Editing a nanobody against a periplasmic alpha-amylase

The target was a periplasmic alpha-amylase from Bacteroidota, possibly a single domain of it: MARPLVIENTVGDATLRSFMNWNDYENNTETQSILKHWQKLGRFRANHPAIGAGVHNMILETPYLFTRSFEKGDFKDVVMVGLNYPEGEKTIDVSGVFSNGAKIRDAYSGVLSEVINDEISIKSSDSVLLLEQI

The starting nanobody, numbered sequentially rather than by an antibody scheme: QVQLVESGGGLVQAGGSLRLSCAASGRDIIIDLIGWFRQAPGKERDIVAAIIVFRNKTYYADSVKGRFTISRDNAKNTVYLQMNSLKPEDTAVYYCNAISFDLDTDRILESWGQGTQVTVSS

A model of the two together, with the target as the first chain:
Amino acid sequence: MARPLVIENTVGDATLRSFMNWNDYENNTETQSILKHWQKLGRFRANHPAIGAGVHNMILETPYLFTRSFEKGDFKDVVMVGLNYPEGEKTIDVSGVFSNGAKIRDAYSGVLSEVINDEISIKSSDSVLLLEQI
Amino acid sequence: QVQLVESGGGLVQAGGSLRLSCAASGRDIIIDLIGWFRQAPGKERDIVAAIIVFRNKTYYADSVKGRFTISRDNAKNTVYLQMNSLKPEDTAVYYCNAISFDLDTDRILESWGQGTQVTVSS
Repeated sequence: MARPLVIENTVGDATLRSFMNWNDYENNTETQSILKHWQKLGRFRANHPAIGAGVHNMILETPYLFTRSFEKGDFKDVVMVGLNYPEGEKTIDVSGVFSNGAKIRDAYSGVLSEVINDEISIKSSDSVLLLEQI
Repeated sequence: QVQLVESGGGLVQAGGSLRLSCAASGRDIIIDLIGWFRQAPGKERDIVAAIIVFRNKTYYADSVKGRFTISRDNAKNTVYLQMNSLKPEDTAVYYCNAISFDLDTDRILESWGQGTQVTVSS
């Protein structure tokens, strides 16, 4: 049986526990995977004021791809977020967001790419992309 | 908040099929888990099937394996439960449920649909 998940500011804590309990019938790997998933999202938000305070701009509806941009004085932060991507190789049009030659990391998978002809390629099994210039 | 709207319930003969739908809204919210629970009269609400969205992986309760199929249509932002070979013991109110992460507030949220009745007659 999975231990209670302590998550700050959650709603419906008892029902979230029901989701975590069904994972125990398969194994505890899924409990660890969702904790890691939330940690990646939280860390990315903490590292990028563009997420919480930036301007939203949708690029694609399906799969859902958008930018968040934040500028204050000389500080600039721009990220791209992709949701609901199928697993495997993902080709992302980054024109107008990241310049050719820029080094890009998907903070979710850890995969690195370089912008070539306004595109990057990220090969991962994940459905989430958290793209940042490094 | 994610809003969930279910449809597709009804009355069906044993051995028949139904397809439930759950339309999810929340484009700026990351859906982490989405799936189906059911509650029969006098019983607790139990999980039926789920999609672990961030891993592209499905889960099924033992009682429905091989008979039910959960799938997701990202273009319509909709999750389906195809229920085949229905039995009287599948009679229940079926609820869609989602666990999501709100990027704007760093909060984990849970949402439920209103429920849809499935009745399987002998």

All structures and binding outcomes here came from computation, and none was measured.

The first mutant combined Ile30→Met in CDR1 with Asp104→Glu in CDR3. Its predicted effect on binding, judged against the starting design as the reference, was a reduction. Met30 still lay on target Leu41 and Leu83 and also reached Val128. Glu104 kept the backbone hydrogen bond to target Arg45 and the salt bridge to Arg68, against which it now packed. Elsewhere, binder Val53 lost its backbone hydrogen bond to target Ser127, and binder Trp112 left target Thr15. The longer side chains may have disturbed the fit, but neither could be blamed individually.

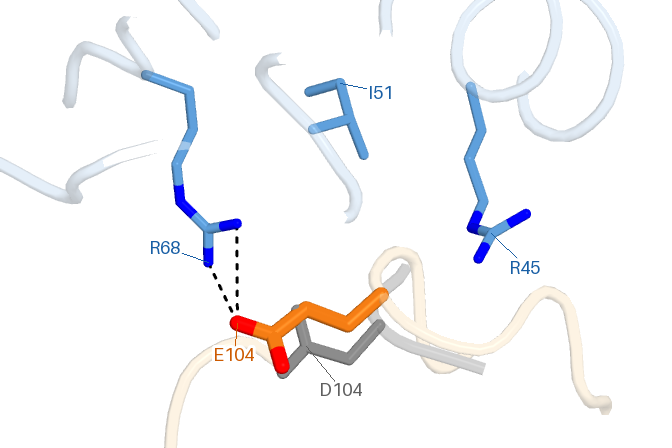
Asp104→Glu beside target Arg45, Ile51 and Arg68, with the old side chain in gray, the new one in orange and target residues in blue. These views use one predicted model apiece and draw its polar contacts as dashes; only those that persist from model to model count as bonds in the text.

For Glu110→Gln in CDR3, the computed binding call was unchanged from the reference. The glutamate had rested on target Thr15 and hydrogen-bonded to the backbone of Leu16, whereas the glutamine held no lasting contact. Those interactions apparently contributed little, and the reference stayed as it was.

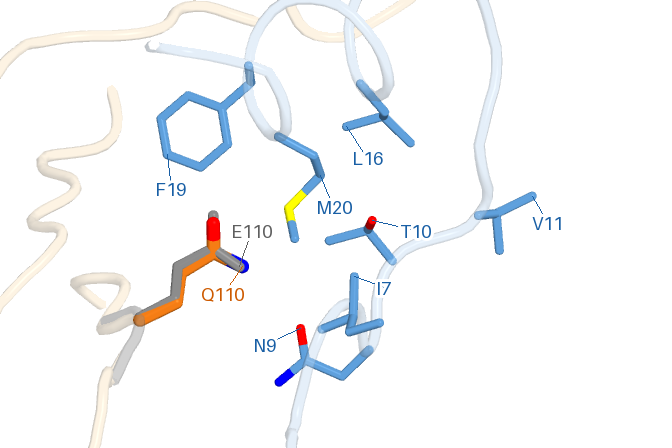
Glu110→Gln with target Thr10, Val11, Leu16 and Phe19.

Predicted affinity after Asp106→Gly in CDR3 was improved. The aspartate had packed against target Arg45, while the glycine only grazed Asn9, Thr10, Val11 and Arg45. The binder shifted on the target, its Phe101 gaining contact with target Thr10 and Gly42 and its Arg55 hydrogen-bonding to target Ser33, although some other contacts lapsed. Glycine takes little room and allows backbone angles that other residues resist, which may have let the loop settle. This mutant became the reference.

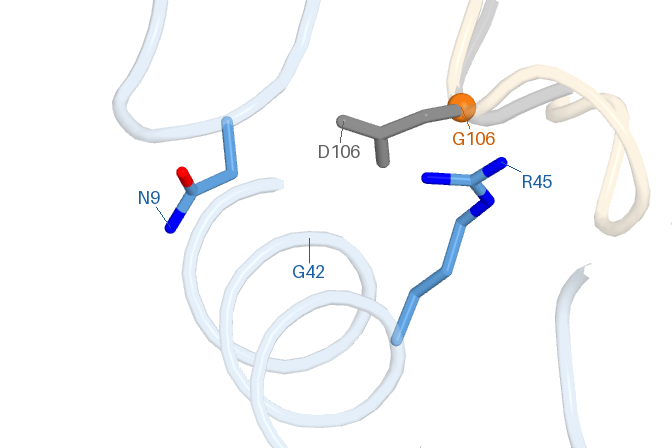
Asp106→Gly near target Asn9, Gly42 and Arg45.

With Phe101→Ile in CDR3, the modelled affinity fell sharply. The phenyl ring had spanned target Thr10, Leu41 and Gly42, but isoleucine reached only Leu41. Hydrophobicity alone seemed insufficient, perhaps because a short, branched side chain could not cover the target helix as a flat ring did.

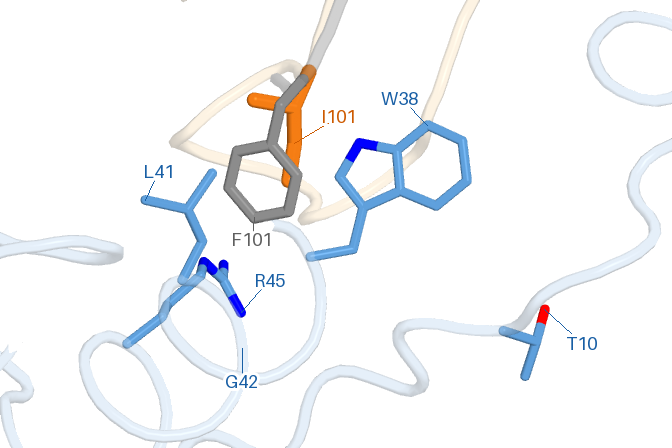
Phe101→Ile with target Thr10, Trp38, Leu41 and Gly42.

Phe101→Gly was predicted to be strongly unfavorable for binding. With the side chain gone, the position made no stable contact. Binder Ile108 also lost its backbone hydrogen bond with target Val11 and its packing on Leu16, suggesting that the ring had supported the surrounding loop as well. The reference kept its phenylalanine.

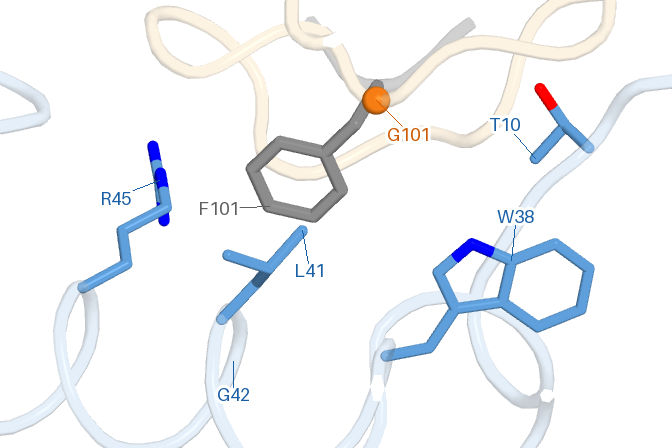
Phe101→Gly with target Thr10, Leu41, Gly42 and Arg45.

Phe101→Tyr together with Arg107→Leu, both in CDR3, produced tighter predicted binding than the reference. Tyr101 stayed on target Leu41 but left Thr10 and Gly42. Arg107 had only brushed target Val11, and Leu107 had no steady partner. The pose moved again, with binder Ile99 exchanging target Phe19 for Thr15. The contacts did not explain the gain, though preserving a ring and removing a positive charge in a loop that faced target arginines was chemically plausible. Both edits entered the reference.

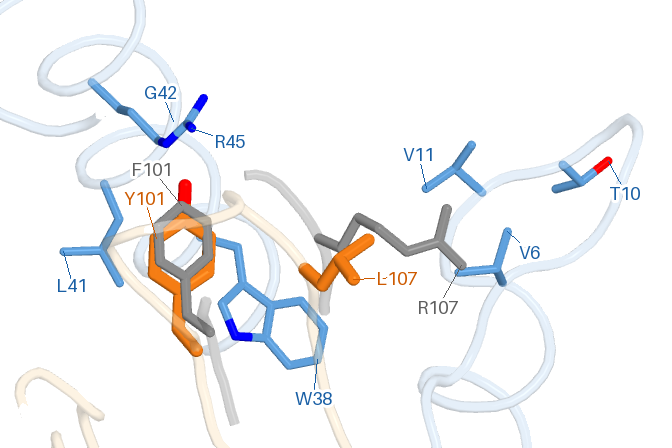
Phe101→Tyr and Arg107→Leu with target Val11, Trp38, Leu41 and Gly42.

The computed effect of Asp32→Ser in CDR1 was neutral. Like the aspartate, serine hydrogen-bonded to target His37 and Trp38 and packed on Trp38, though it no longer packed on His37. A small hydrogen-bonding group seemed to be enough here, with or without a negative charge. The edit was not carried forward.

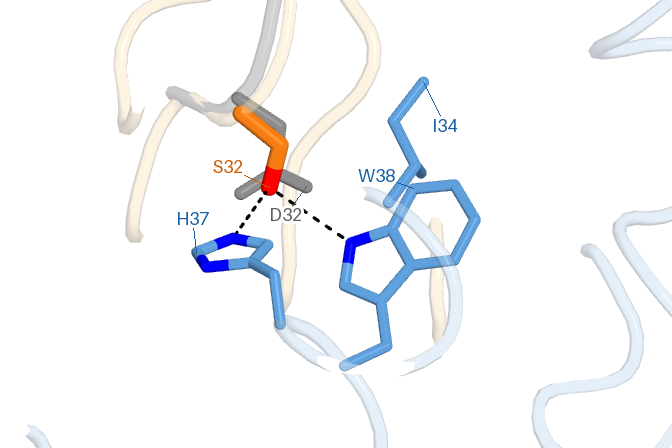
Asp32→Ser beside target Ile34, His37 and Trp38.

For Leu33→Ile in CDR1 with Ile108→Trp in CDR3, the prediction was weakened binding. Ile33 touched target Phe19 and Ile34 just as leucine had. Trp108 preserved the backbone hydrogen bond with target Leu5 and the contact with Trp38, and added packing on Leu5 and Ile7. Binder Asp32, however, stopped packing on target Trp38. The bulky indole may have crowded that area, but the pair did not isolate it.

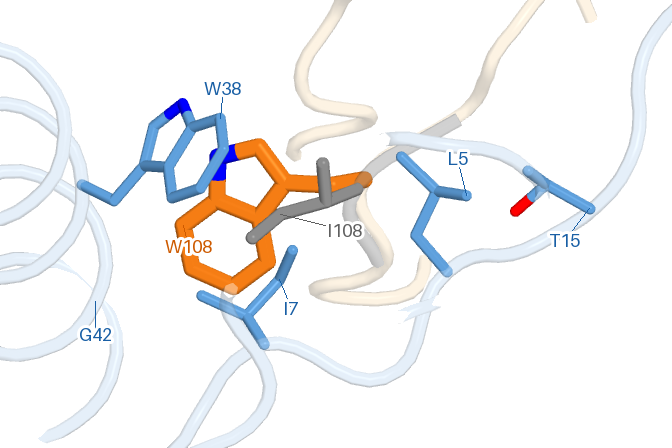
Ile108→Trp among target Leu5, Ile7, Thr15 and Trp38.

Modelled affinity after Leu103→Tyr and Gly106→Tyr in CDR3 was greatly reduced. In the reference, Leu103 had packed on target Ile51 and hydrogen-bonded through its backbone to Arg45, which Gly106 skimmed. The mutant could not be placed on the target with confidence, so its contacts were unknown. One or both rings may have been too large for this part of the loop.

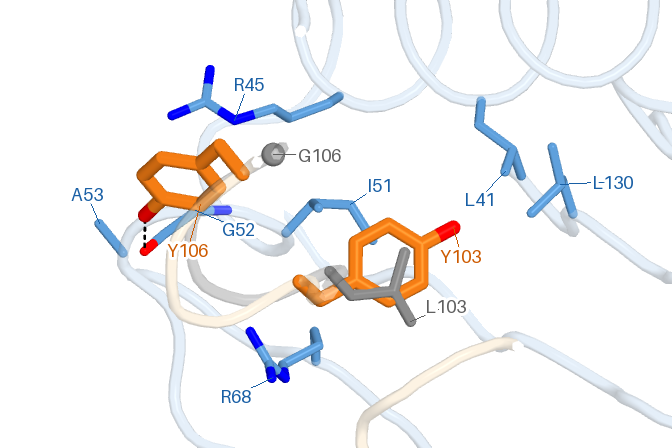
Leu103→Tyr and Gly106→Tyr with target Leu41, Arg45, Ile51 and Arg68.

With Asp32→Ser again, now joined by Thr105→Ser in CDR3, predicted affinity stayed about where it was. Ser32 once more preserved the hydrogen bonding to target His37 and Trp38. Position 105 made only glancing contact with target Arg45 as either residue, so the threonine methyl seemed dispensable. Neither edit was kept.

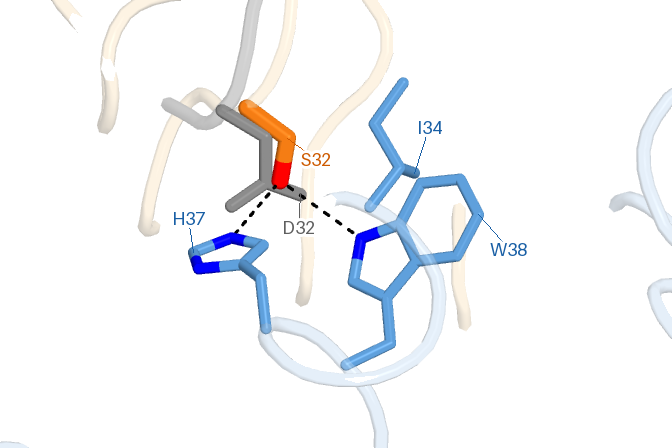
Asp32→Ser with target Ile34, His37 and Trp38.

Asp32→Arg in CDR1 with Lys57→Thr in CDR2 was computed to be highly unfavorable, and no reliable pose emerged. Asp32 had been tucked against target His37 and Trp38, and Lys57 had formed salt bridges with target Glu26 and Glu30. A long, positive arginine may not have fitted where aspartate and serine did, and threonine could not supply the lysine's charge. Either change could have accounted for the loss.

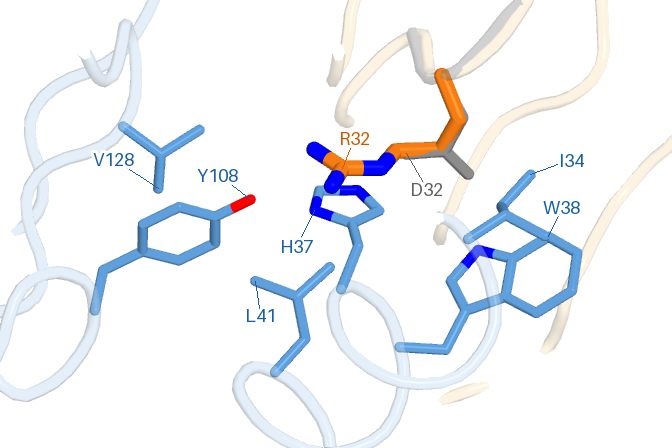
Asp32→Arg, laid onto the reference pose, with target Ile34, His37, Trp38 and Leu41.

Tyr101→Phe with Leu107→Glu produced predicted binding equivalent to the reference. Phe101 packed on target Gly42 and Arg45 as well as Leu41, and Glu107, like the leucine, found no steady partner. Either ring therefore appeared acceptable at 101, and position 107 did not seem to need a hydrophobic residue. Tyr101 and Leu107 stayed.

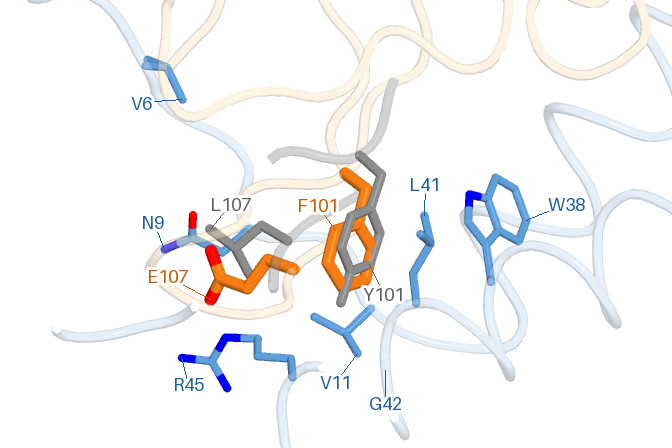
Tyr101→Phe and Leu107→Glu with target Val11, Leu41, Gly42 and Arg45.

The modelled effect of Tyr59→Phe in CDR2 and Ser111→Val in CDR3 was neutral. Tyr59 had been in marginal contact with target Glu26, and Phe59 rested on Asn21 instead. Position 111 lay against target Ala2 before and after. Neither hydroxyl appeared essential, and the reference was retained.

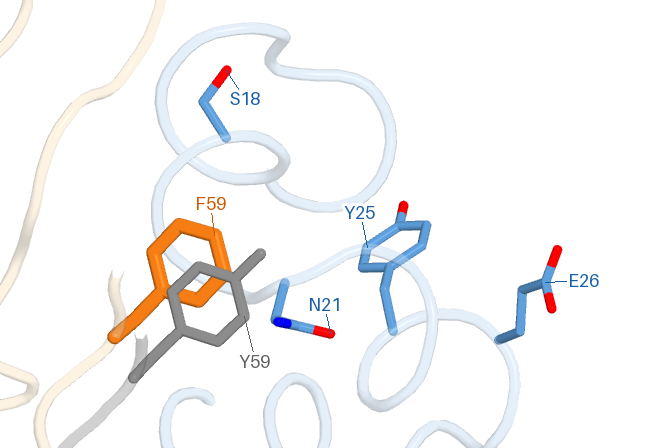
Tyr59→Phe near target Ser18, Asn21, Tyr25 and Glu26.

For Val53→Ile in CDR2 with Gly106→Ile in CDR3, the computed call was much weaker binding. Ile53 made a backbone hydrogen bond to target Ser127, which valine had hardly reached, and Ile106 packed on target Arg45. Meanwhile, packing was lost between binder Asp32 and target Trp38, and between binder Ile99 and target Thr15. Position 106 was the likelier cause, though not isolated here: aspartate had fared worse than glycine, and the mutant carrying tyrosine had also done poorly.

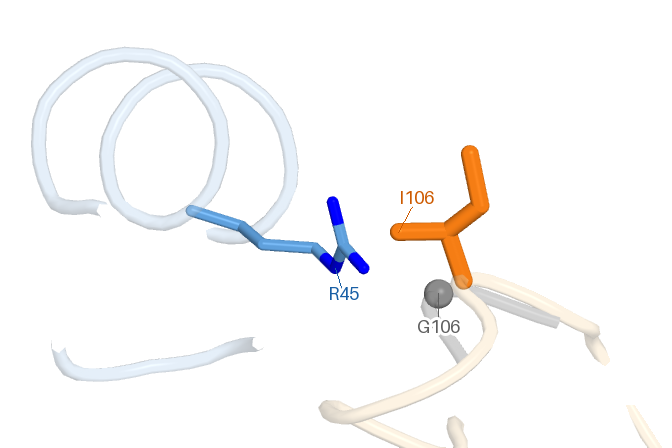
Gly106→Ile beside target Arg45.

Predicted affinity after Ile108→Val was essentially unchanged. Valine kept the backbone hydrogen bond with target Leu5 and the packing on Trp38, and also packed on Leu5. A modest branched side chain seemed sufficient here, and with no gain the isoleucine remained.

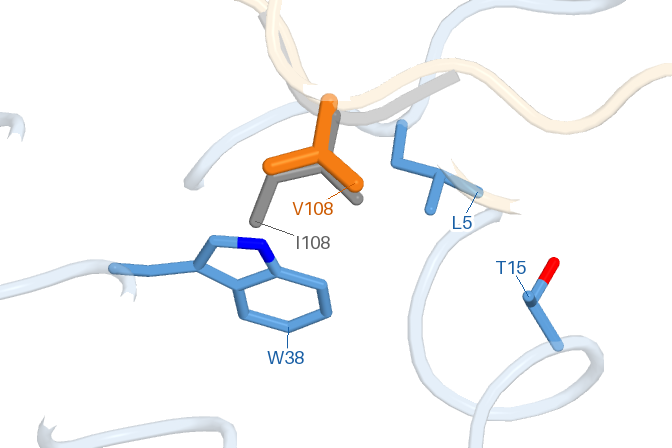
Ile108→Val with target Leu5, Thr15 and Trp38.

With Asp104→Ser, the computed affinity fell. The backbone hydrogen bond to target Arg45 survived, but the salt bridge to Arg68 was gone, and binder Arg27 now sat close to that same positive residue. This single edit suggested that the negative charge at 104 mattered. Glutamate had kept the charge in an earlier mutant that also fared worse, although that one carried a second edit.

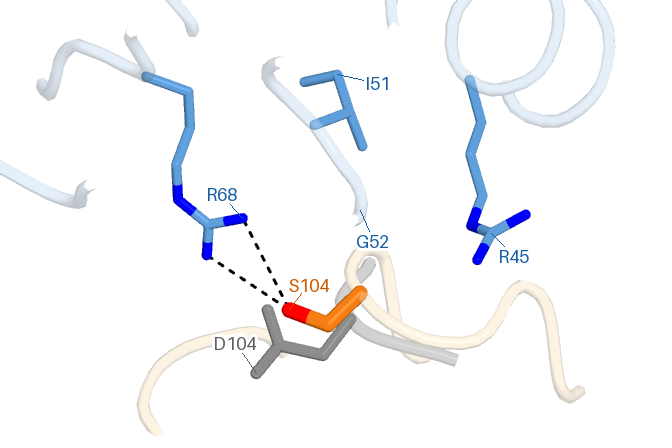
Asp104→Ser with target Arg45, Ile51, Gly52 and Arg68.

Ile34→Thr in CDR1 with Ile99→Leu in CDR3 was predicted to be neutral for binding. Position 34 had no persistent contact with the target in either form, and Leu99 lay on target Thr15 and Trp38 as isoleucine had. The hydrophobic contact evidently tolerated a change in branching. Neither edit was adopted.

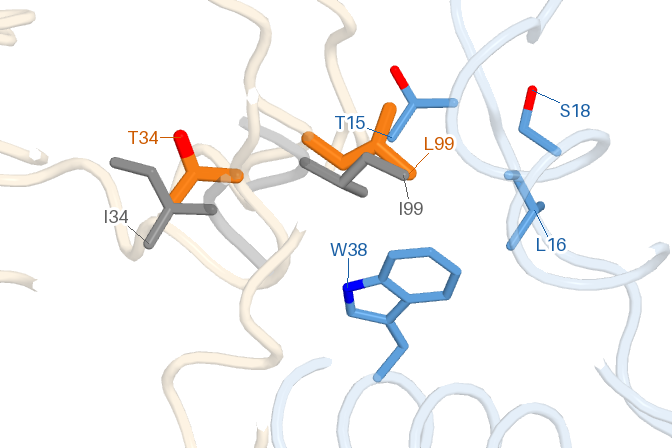
Ile99→Leu and Ile34→Thr with target Thr15, Leu16, Ser18 and Trp38.

Asp28→Ser and Leu33→Ile, both in CDR1, produced tighter modelled binding than the reference. Asp28 had hydrogen-bonded to target His56 and Tyr64 and formed a salt bridge with Arg68, whereas Ser28 simply hydrogen-bonded to Arg68. Ile33 kept the packing on target Phe19 and Ile34. Binder Arg27 settled on target His56, despite lying near the like-charged Arg68, and binder Tyr101 gained contact with target Trp38. That added packing may have offset the lost polar contacts, but the contacts did not clearly explain the gain, and neither edit was tested alone. Both were kept.

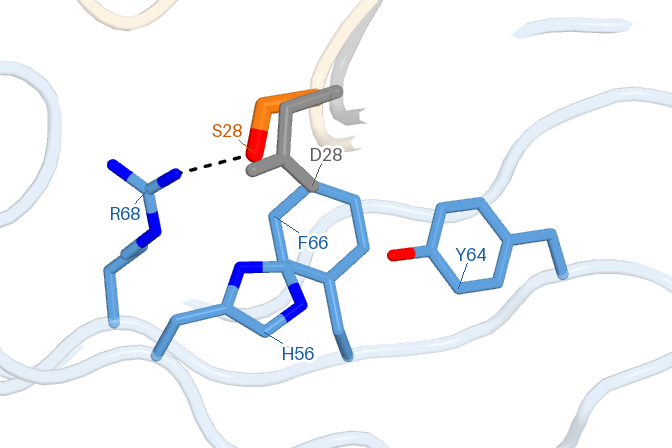
Asp28→Ser with target His56, Tyr64, Phe66 and Arg68.

That mutant was the best design overall, carrying Asp28→Ser, Leu33→Ile, Phe101→Tyr, Asp106→Gly and Arg107→Leu. It was predicted to bind far better than the starting nanobody, with a confidently modelled interface.

Its sequence was: QVQLVESGGGLVQAGGSLRLSCAASGRSIIIDIIGWFRQAPGKERDIVAAIIVFRNKTYYADSVKGRFTISRDNAKNTVYLQMNSLKPEDTAVYYCNAISYDLDTGLILESWGQGTQVTVSS

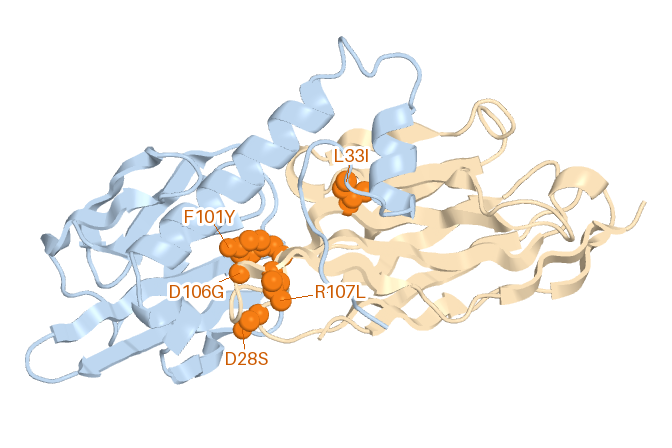
The whole final complex, with the target in pale blue, the binder in pale orange and the side chains that differ from the start as orange spheres.

The predictions favored a binder that covered the target's helical surface around Ile34, His37, Trp38 and Leu41. The clearest preference was for an aromatic ring, phenylalanine or tyrosine, at binder position 101 over target Leu41. Around it, the best design placed medium-sized aliphatic residues: 99 and 108 on target Trp38, 33 on Phe19 and Ile34, 30 on Leu41 and Leu83, and 103 on Ile51. Binder Phe54, never edited, covered target Ser33, Ile34 and His37.

Among the polar positions, the predictions favored aspartate at binder 104 opposite target Arg68, and a small hydrogen-bonding residue, aspartate or serine, at 32 against target His37 and Trp38. Glycine was preferred at binder 106, beside target Arg45. The best design also kept its Arg55 and Lys57 paired with target Glu30 and had serine at 28 facing target Arg68, though none of these was tested alone.

The predictions argued against losing the ring at binder 101 or the charge at 104. Less certainly, because the edits came in pairs, they disfavored bulk at 103, 106 and 108, and arginine at 32 combined with loss of Lys57. Extra contacts were a poor guide, since several mutants with larger side chains touched more of the target and were still predicted to bind less well.